# Mutating a minibinder against a winged helix-turn-helix regulator

The target is a winged helix-turn-helix transcriptional regulator from Alphaproteobacteria.

Target sequence: MDDAHPLPSETGPDVKPGWSEVVGQGAFDPAFHEAGELVGRRWTGAIVRALFHGNVRFREIADAVPGLSDRTLSARLKELTAHGIVEGDPSGRGYRLTEKGRDLRLILIELAKWAHRWRDAPGG

Starting binder: PPSPAEREKTKQFILELLRQDLAAAQKKYDQLKAEGLPEDAPIMKDLREFIRLTKEPIEKVKAE

This is the structural model for those sequences.
């Protein structure tokens, strides 16, 4: 809950608040970096997609993602829970996406579009 | 940059992905409804919203 320190160079009346107050030094932005590592982790997209389809039980999620081991699924669900993407269902019967997790839908679609558009490009 | 033909291939790939999402979510929704889950259960609300959000892009593309 700590407020970001204002950067010394950002103290003008023409500067829009928000961007400069939350962006770190130079090209590094810790919040953006952390989000990218989470979203880009192997299996995250597939697990989130399985949850969107209503697969809430561990076995349902595992069956929806061929090739994902139970050990890896368990570890990924713990990580997603720690980041507020997934929560335990209030009835105690599995997992569901939080509001934060459901917001990933558009990000994952755009990533899929980008990946497919460039899959045959030189240099890949 | 991708050619017009490659952009069309990507569009069709995304449409197929969305159609698969819609089919999977609809199937689960119908299954849970048949099992007696109430319409206001959190998973039922989540599935309805996801189905709605998935239909919208499909309909926009079909209208082009």
């Amino acid at each position: 809950m700590d407020d970001a320190h204002p950067l010394p160079s950002e103290t003008g009346p023409d500067v829009k608040p928000g961007w400069s107050e939350v962006v770190g030094q130079g090209a590094f932005d810790p919040a953006f970096h952390e989000a990218g590592e989470l979203v880009g982790r192997r299996w995250t997209g597939a697990i989130v997609r399985a949850l969107f389809h209503g697969n809430v039980r561990f076995r349902e999620i595992a069956d929806a993602v061929p090739g994902l081991s139970d050990r890896t699924l368990s570890a990924r669900l713990k990580e997603l829970t720690a980041h507020g993407i997934v929560e335990g269902d209030p009835s105690g019967r599995g997992y569901r996406l939080t509001e934060k997790g459901r917001d990933l839908r558009l990000i994952l679609i755009e990533l899929a579009k980008w990946a497919h558009r460039w899959r045959d490009a030189p240099g890949g | 940059p991708p050619s017009p033909a490659e952009r069309e291939k990507t569009k069709q790939f995304i449409l197929e992905l969305l159609r698969q999402d819609l089919a999977a979510a609809q199937k689960k929704y119908d299954q849970l409804k048949a099992e007696g889950l109430p319409e206001d259960a959190p998973i039922m609300k989540d599935l309805r919203e996801f189905i709605r959000l998935t239909k919208e892009p499909i309909e926009k593309v079909k209208a082009e």

All structures and binding outcomes here are computer predictions, not measurements.

## The binder's first helix

How does the starting design respond to D21F?

Result: It ranks far worse. Binder D21 forms a salt bridge with target R49 and a hydrogen bond to H53. Phenylalanine can make neither, which may be why the variant cannot be placed reliably on the target. D21 stays.

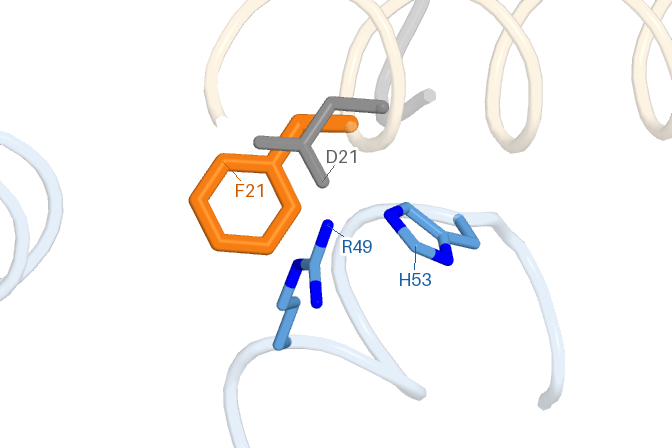
D21F, laid onto the earlier pose, is shown with target R49 and H53, with the old side chain gray, the new one orange and target residues blue. Dashes in these pictures mark polar contacts in a single prediction; some don't hold up in repeat predictions, and the text doesn't count them.

What does T10E do?

Result: It is predicted to be harmless, but no improvement, and is dropped. Binder T10 rests against target K113 and hydrogen-bonds to H116. Glutamate might seem suited to this basic patch, yet it only grazes K113 and R117.

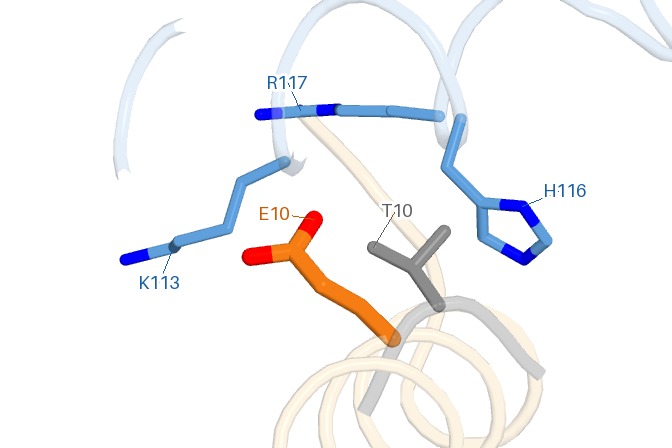
T10E is shown with target K113, H116 and R117.

What happens when F13D and I14R are made together?

Result: The pair is predicted to be very harmful and is discarded. Binder F13 lies against target H116, and I14 against A112 and K113. With both replaced by charged residues, no dependable binding position emerges. Lost hydrophobic contact is a plausible cause, though neither mutation can be blamed individually.

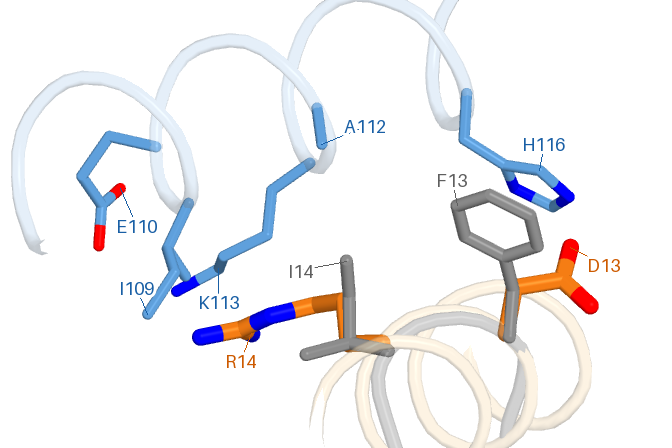
F13D and I14R, laid onto the earlier pose, are shown with target I109, E110, A112, K113 and H116.

## The binder's second helix

How does a design with I43G and D46E compare?

Result: It is expected to be a weaker binder, so the starting design stands. Glycine gives up the contact of binder I43 with target V56. D46 forms salt bridges with target R96 and R102, whereas the longer glutamate keeps only R102. Either loss could matter. Target R105 also changes partners, leaving the backbone of binder L53 for D21 and T54.

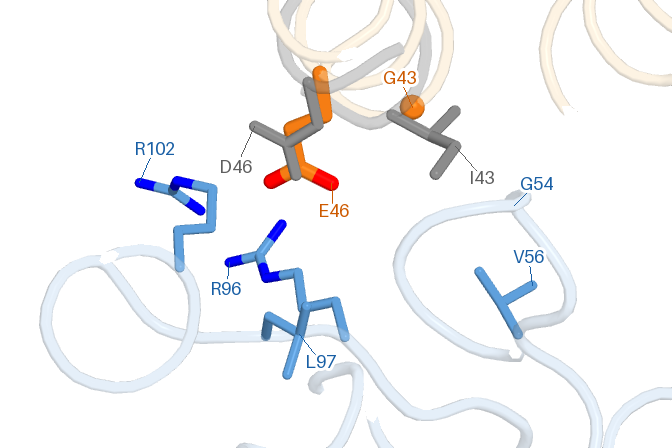
I43G and D46E are shown with target G54, V56, R96, L97 and R102.

What about I43L?

Result: The ranking is essentially unchanged, and I43 stays. Leucine sits against target V56 as isoleucine does, suggesting that either hydrophobic shape serves here.

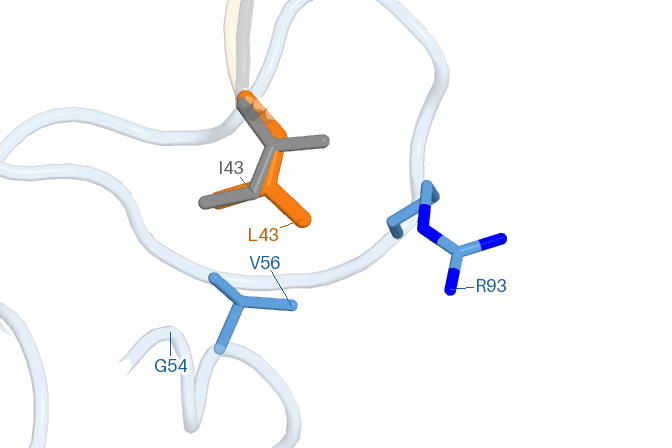
I43L is shown with target G54, V56 and R93.

What is the effect of D46G with L53F?

Result: This design ranks worse and is set aside. Glycine removes the salt bridges to target R96 and R102, and binder F53 makes no lasting contact, losing the backbone hydrogen bond from L53 to target R105. Binder D21 and T54 pick up R105, and P57 meets target I109, but these gains evidently do not compensate. The effects of the two mutations cannot be separated.

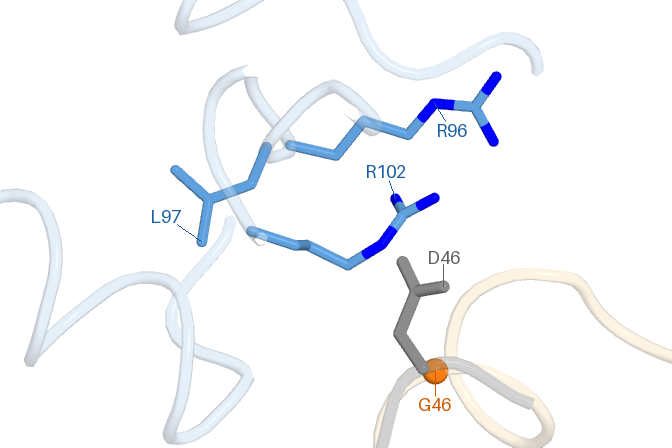
D46G is shown with target R96, L97 and R102.

How does L53A fare?

Result: It is predicted to be helpful, and this becomes the best design so far. The alanine itself stays clear of the target, and the backbone hydrogen bond to target R105 disappears. Instead, R105 forms a salt bridge with binder D21 and a hydrogen bond with T54, while binder E64 pairs with target K113.

The same R105 switch appears in both designs that mutate D46, so it is no guarantee of improvement. It may pay off here because the rest of the helix is intact.

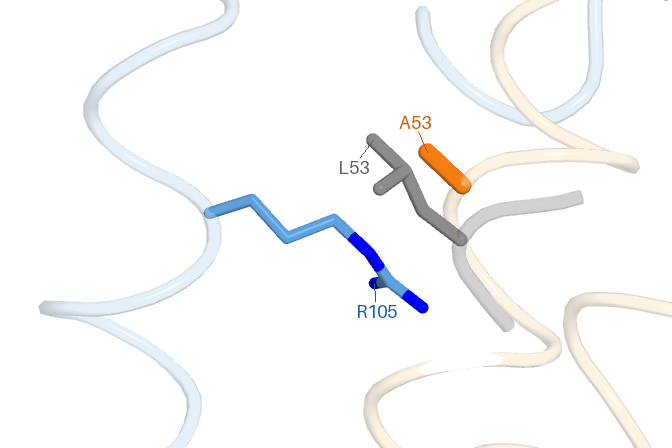
L53A is shown with target R105.

With L53A in place, what does F50E do?

Result: A weaker binder is expected, and F50 is kept. The binder's ring lies against target F52 and R105. Glutamate still touches F52 and adds salt bridges to R102 and R105, but binder D21 loses its bridge to R105, and I43 loses contact with target G54. The new acid may compete with D21 while covering the surface less well than a ring.

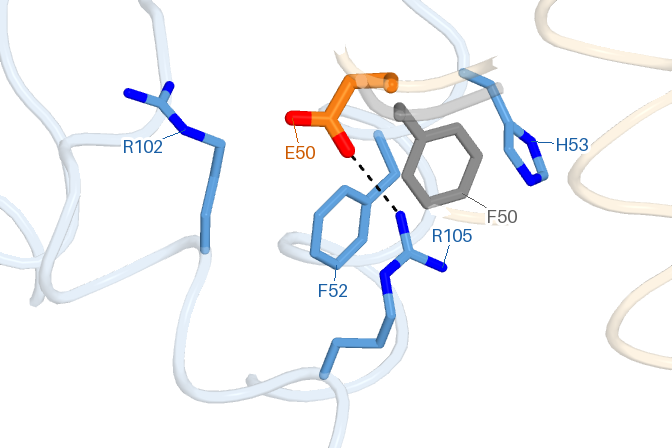
F50E is shown with target F52, H53, R102 and R105.

## Sites across both binder helices

How does the best design so far respond to T10Y and T54W, one in each helix?

Result: It ranks much worse, and both threonines stay. Their hydrogen bonds, from binder T10 to target H116 and from T54 to R105, give way to aromatic contacts: Y10 with H116 and R117, and W54 with R105 and I109. Binder D21 and F50 also lose their interactions with R105, and L17 its backbone hydrogen bond to target R49. The added bulk probably disturbs the fit, though either ring could be responsible.

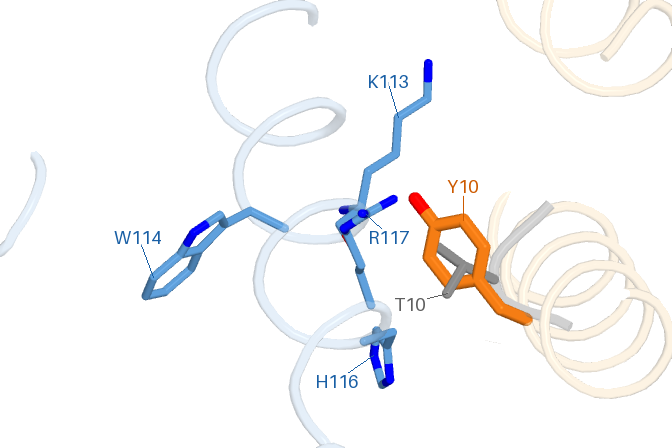
T10Y is shown with target K113, W114, H116 and R117.

What does P42N, early in the second helix, do?

Result: The design is expected to be a stronger binder and becomes the best design so far. Proline only brushes target R96. Asparagine settles against it and hydrogen-bonds to target D89, while binder L37 gains contact with target R93. An amide can donate a hydrogen bond that proline cannot, which likely suits this polar edge.

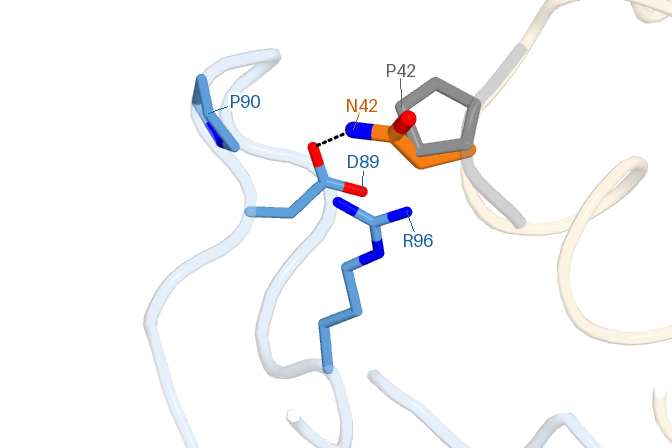
P42N is shown with target D89, P90 and R96.

## The middle of the binder's first helix

On the design carrying L53A and P42N, what is the effect of D21S?

Result: It is predicted to be very harmful and is rejected. Binder D21 now forms salt bridges with target R49 and R105 and a hydrogen bond to H53. Serine hydrogen-bonds to R49 and H53 but has no charge, and both it and binder T54 lose hold of R105. Polarity alone appears insufficient.

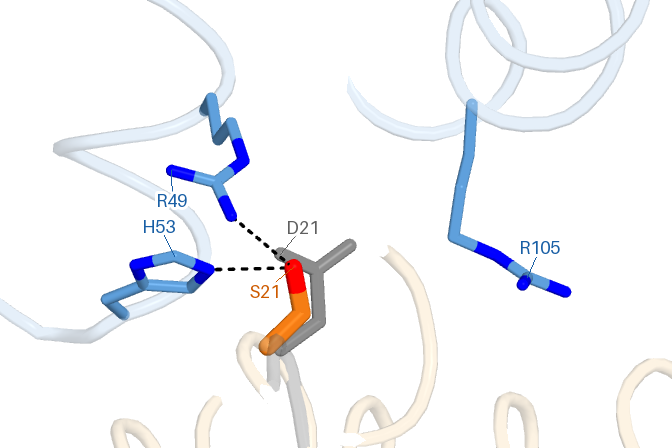
D21S is shown with target R49, H53 and R105.

How does L18I compare?

Result: It ranks about level, so L18 remains. Leucine contacts target I109, whereas isoleucine only skims R105. Binder D21 lies more closely against R105, and T54 loses its hydrogen bond to that arginine. The I109 contact and the T54 bond therefore seem dispensable in this setting.

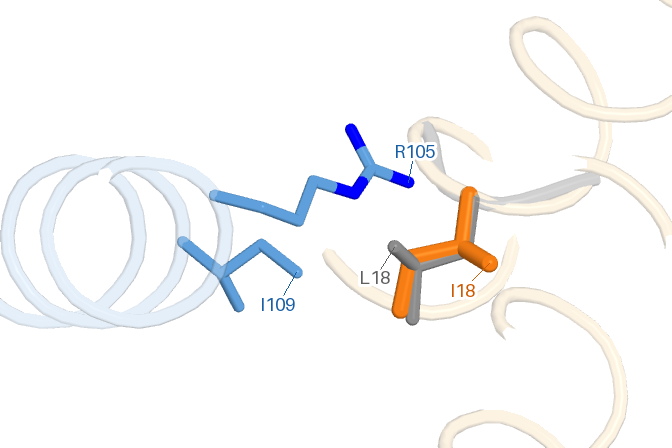
L18I is shown with target R105 and I109.

What happens with A25Y?

Result: A far weaker binder is expected, and A25 stays. The alanine makes only glancing contact with target F52 and H53, yet with tyrosine the complex cannot be modelled with confidence. There is probably too little room for a ring, so light contact need not mean free space.

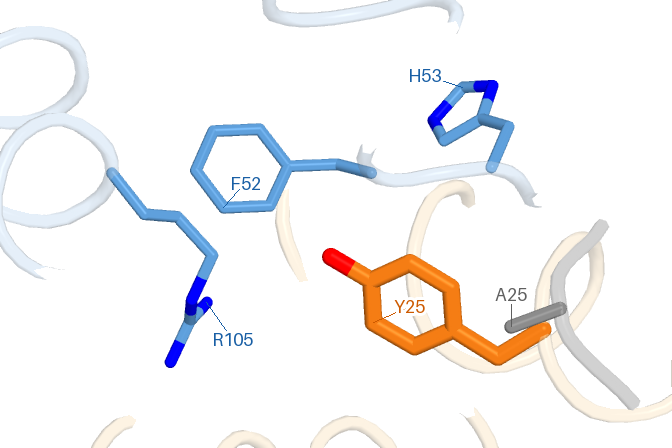
A25Y, laid onto the earlier pose, is shown with target F52, H53 and R105.

## The binder's connecting loop and first helix

What does the loop mutation A41E do?

Result: It is predicted to be harmless, without a gain, and is not carried forward. Binder A41 has no consistent partner, and glutamate reaches only the fringe of target S91 and R93. Binder T10 gains contact with target R117, to no evident benefit.

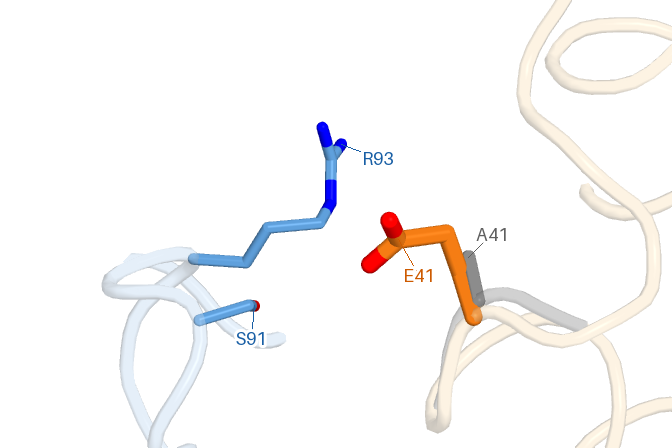
A41E is shown with target S91 and R93.

How does D21E fare?

Result: It ranks far worse, and aspartate is retained. Glutamate keeps the salt bridge to target R49 and the hydrogen bond to H53, but misses R105. Binder F50 gains contact with H53, while P2 loses target W118 and T10 loses K113. The extra methylene probably misplaces the charge and shifts the binder. Taken with the phenylalanine and serine variants, this suggests that both charge and length matter.

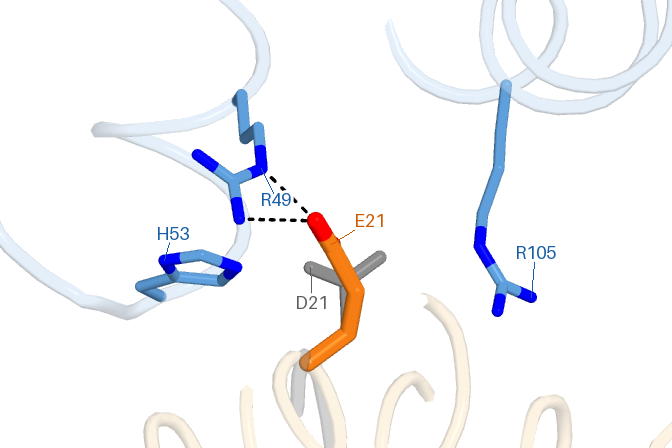
D21E is shown with target R49, H53 and R105.

What comes of combining K9S and I14M?

Result: The pair is predicted to be helpful, and both mutations are kept. Binder K9 hardly reaches target H116, whereas serine hydrogen-bonds to it as T10 gives up that bond. Methionine keeps the contact of I14 with target K113 but not A112, and binder F13 now lies against both. Binder F50 gains target H53, while P2 loses W118 and L18 loses I109.

Removing a positive charge near this basic patch may help, as may methionine's flexibility, but neither mutation is tested alone.

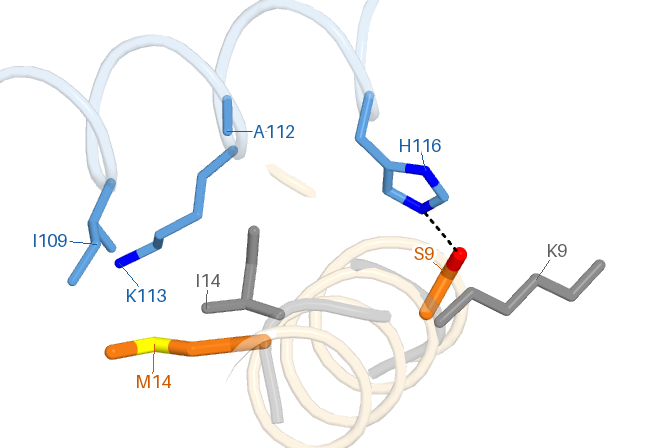
K9S and I14M are shown with target I109, A112, K113 and H116.

## The whole interface

The best design overall carries K9S, I14M, P42N and L53A. It ranks far better than the start, and its interface is predicted with confidence.

Final binder: PPSPAERESTKQFMLELLRQDLAAAQKKYDQLKAEGLPEDANIMKDLREFIRATKEPIEKVKAE

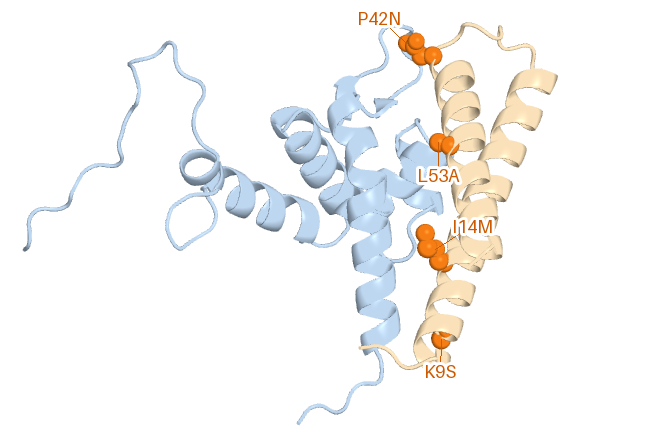
The final complex shows the target in pale blue and the binder in pale orange, with side chains that differ from the start as orange spheres.

The predictions favor an aspartate at binder position 21, joining target R49, H53 and R105. Around it, they favor a small residue at 25, the aromatic F50 against target F52, H53 and R105, and alanine over leucine at 53.

On one flank, the favored designs have N42 bonded to target D89, D46 paired with R96, and isoleucine or leucine at 43 against V56. On the other, they have hydrophobic residues at 13 and 14 along the target helix bearing A112, K113 and H116, with S9 bonded to H116. Support for positions 9, 13, 14 and 46 comes only from paired mutations.

The predictions argue against replacing D21, even with glutamate, and against a bulky ring at 25, charges at both 13 and 14, or large aromatics at both 10 and 54. Although the target surface is rich in arginine, extra acids bring no predicted gain at 10 or 41 and a loss at 50. The favored binder has precisely placed charges, supported by close hydrophobic contact.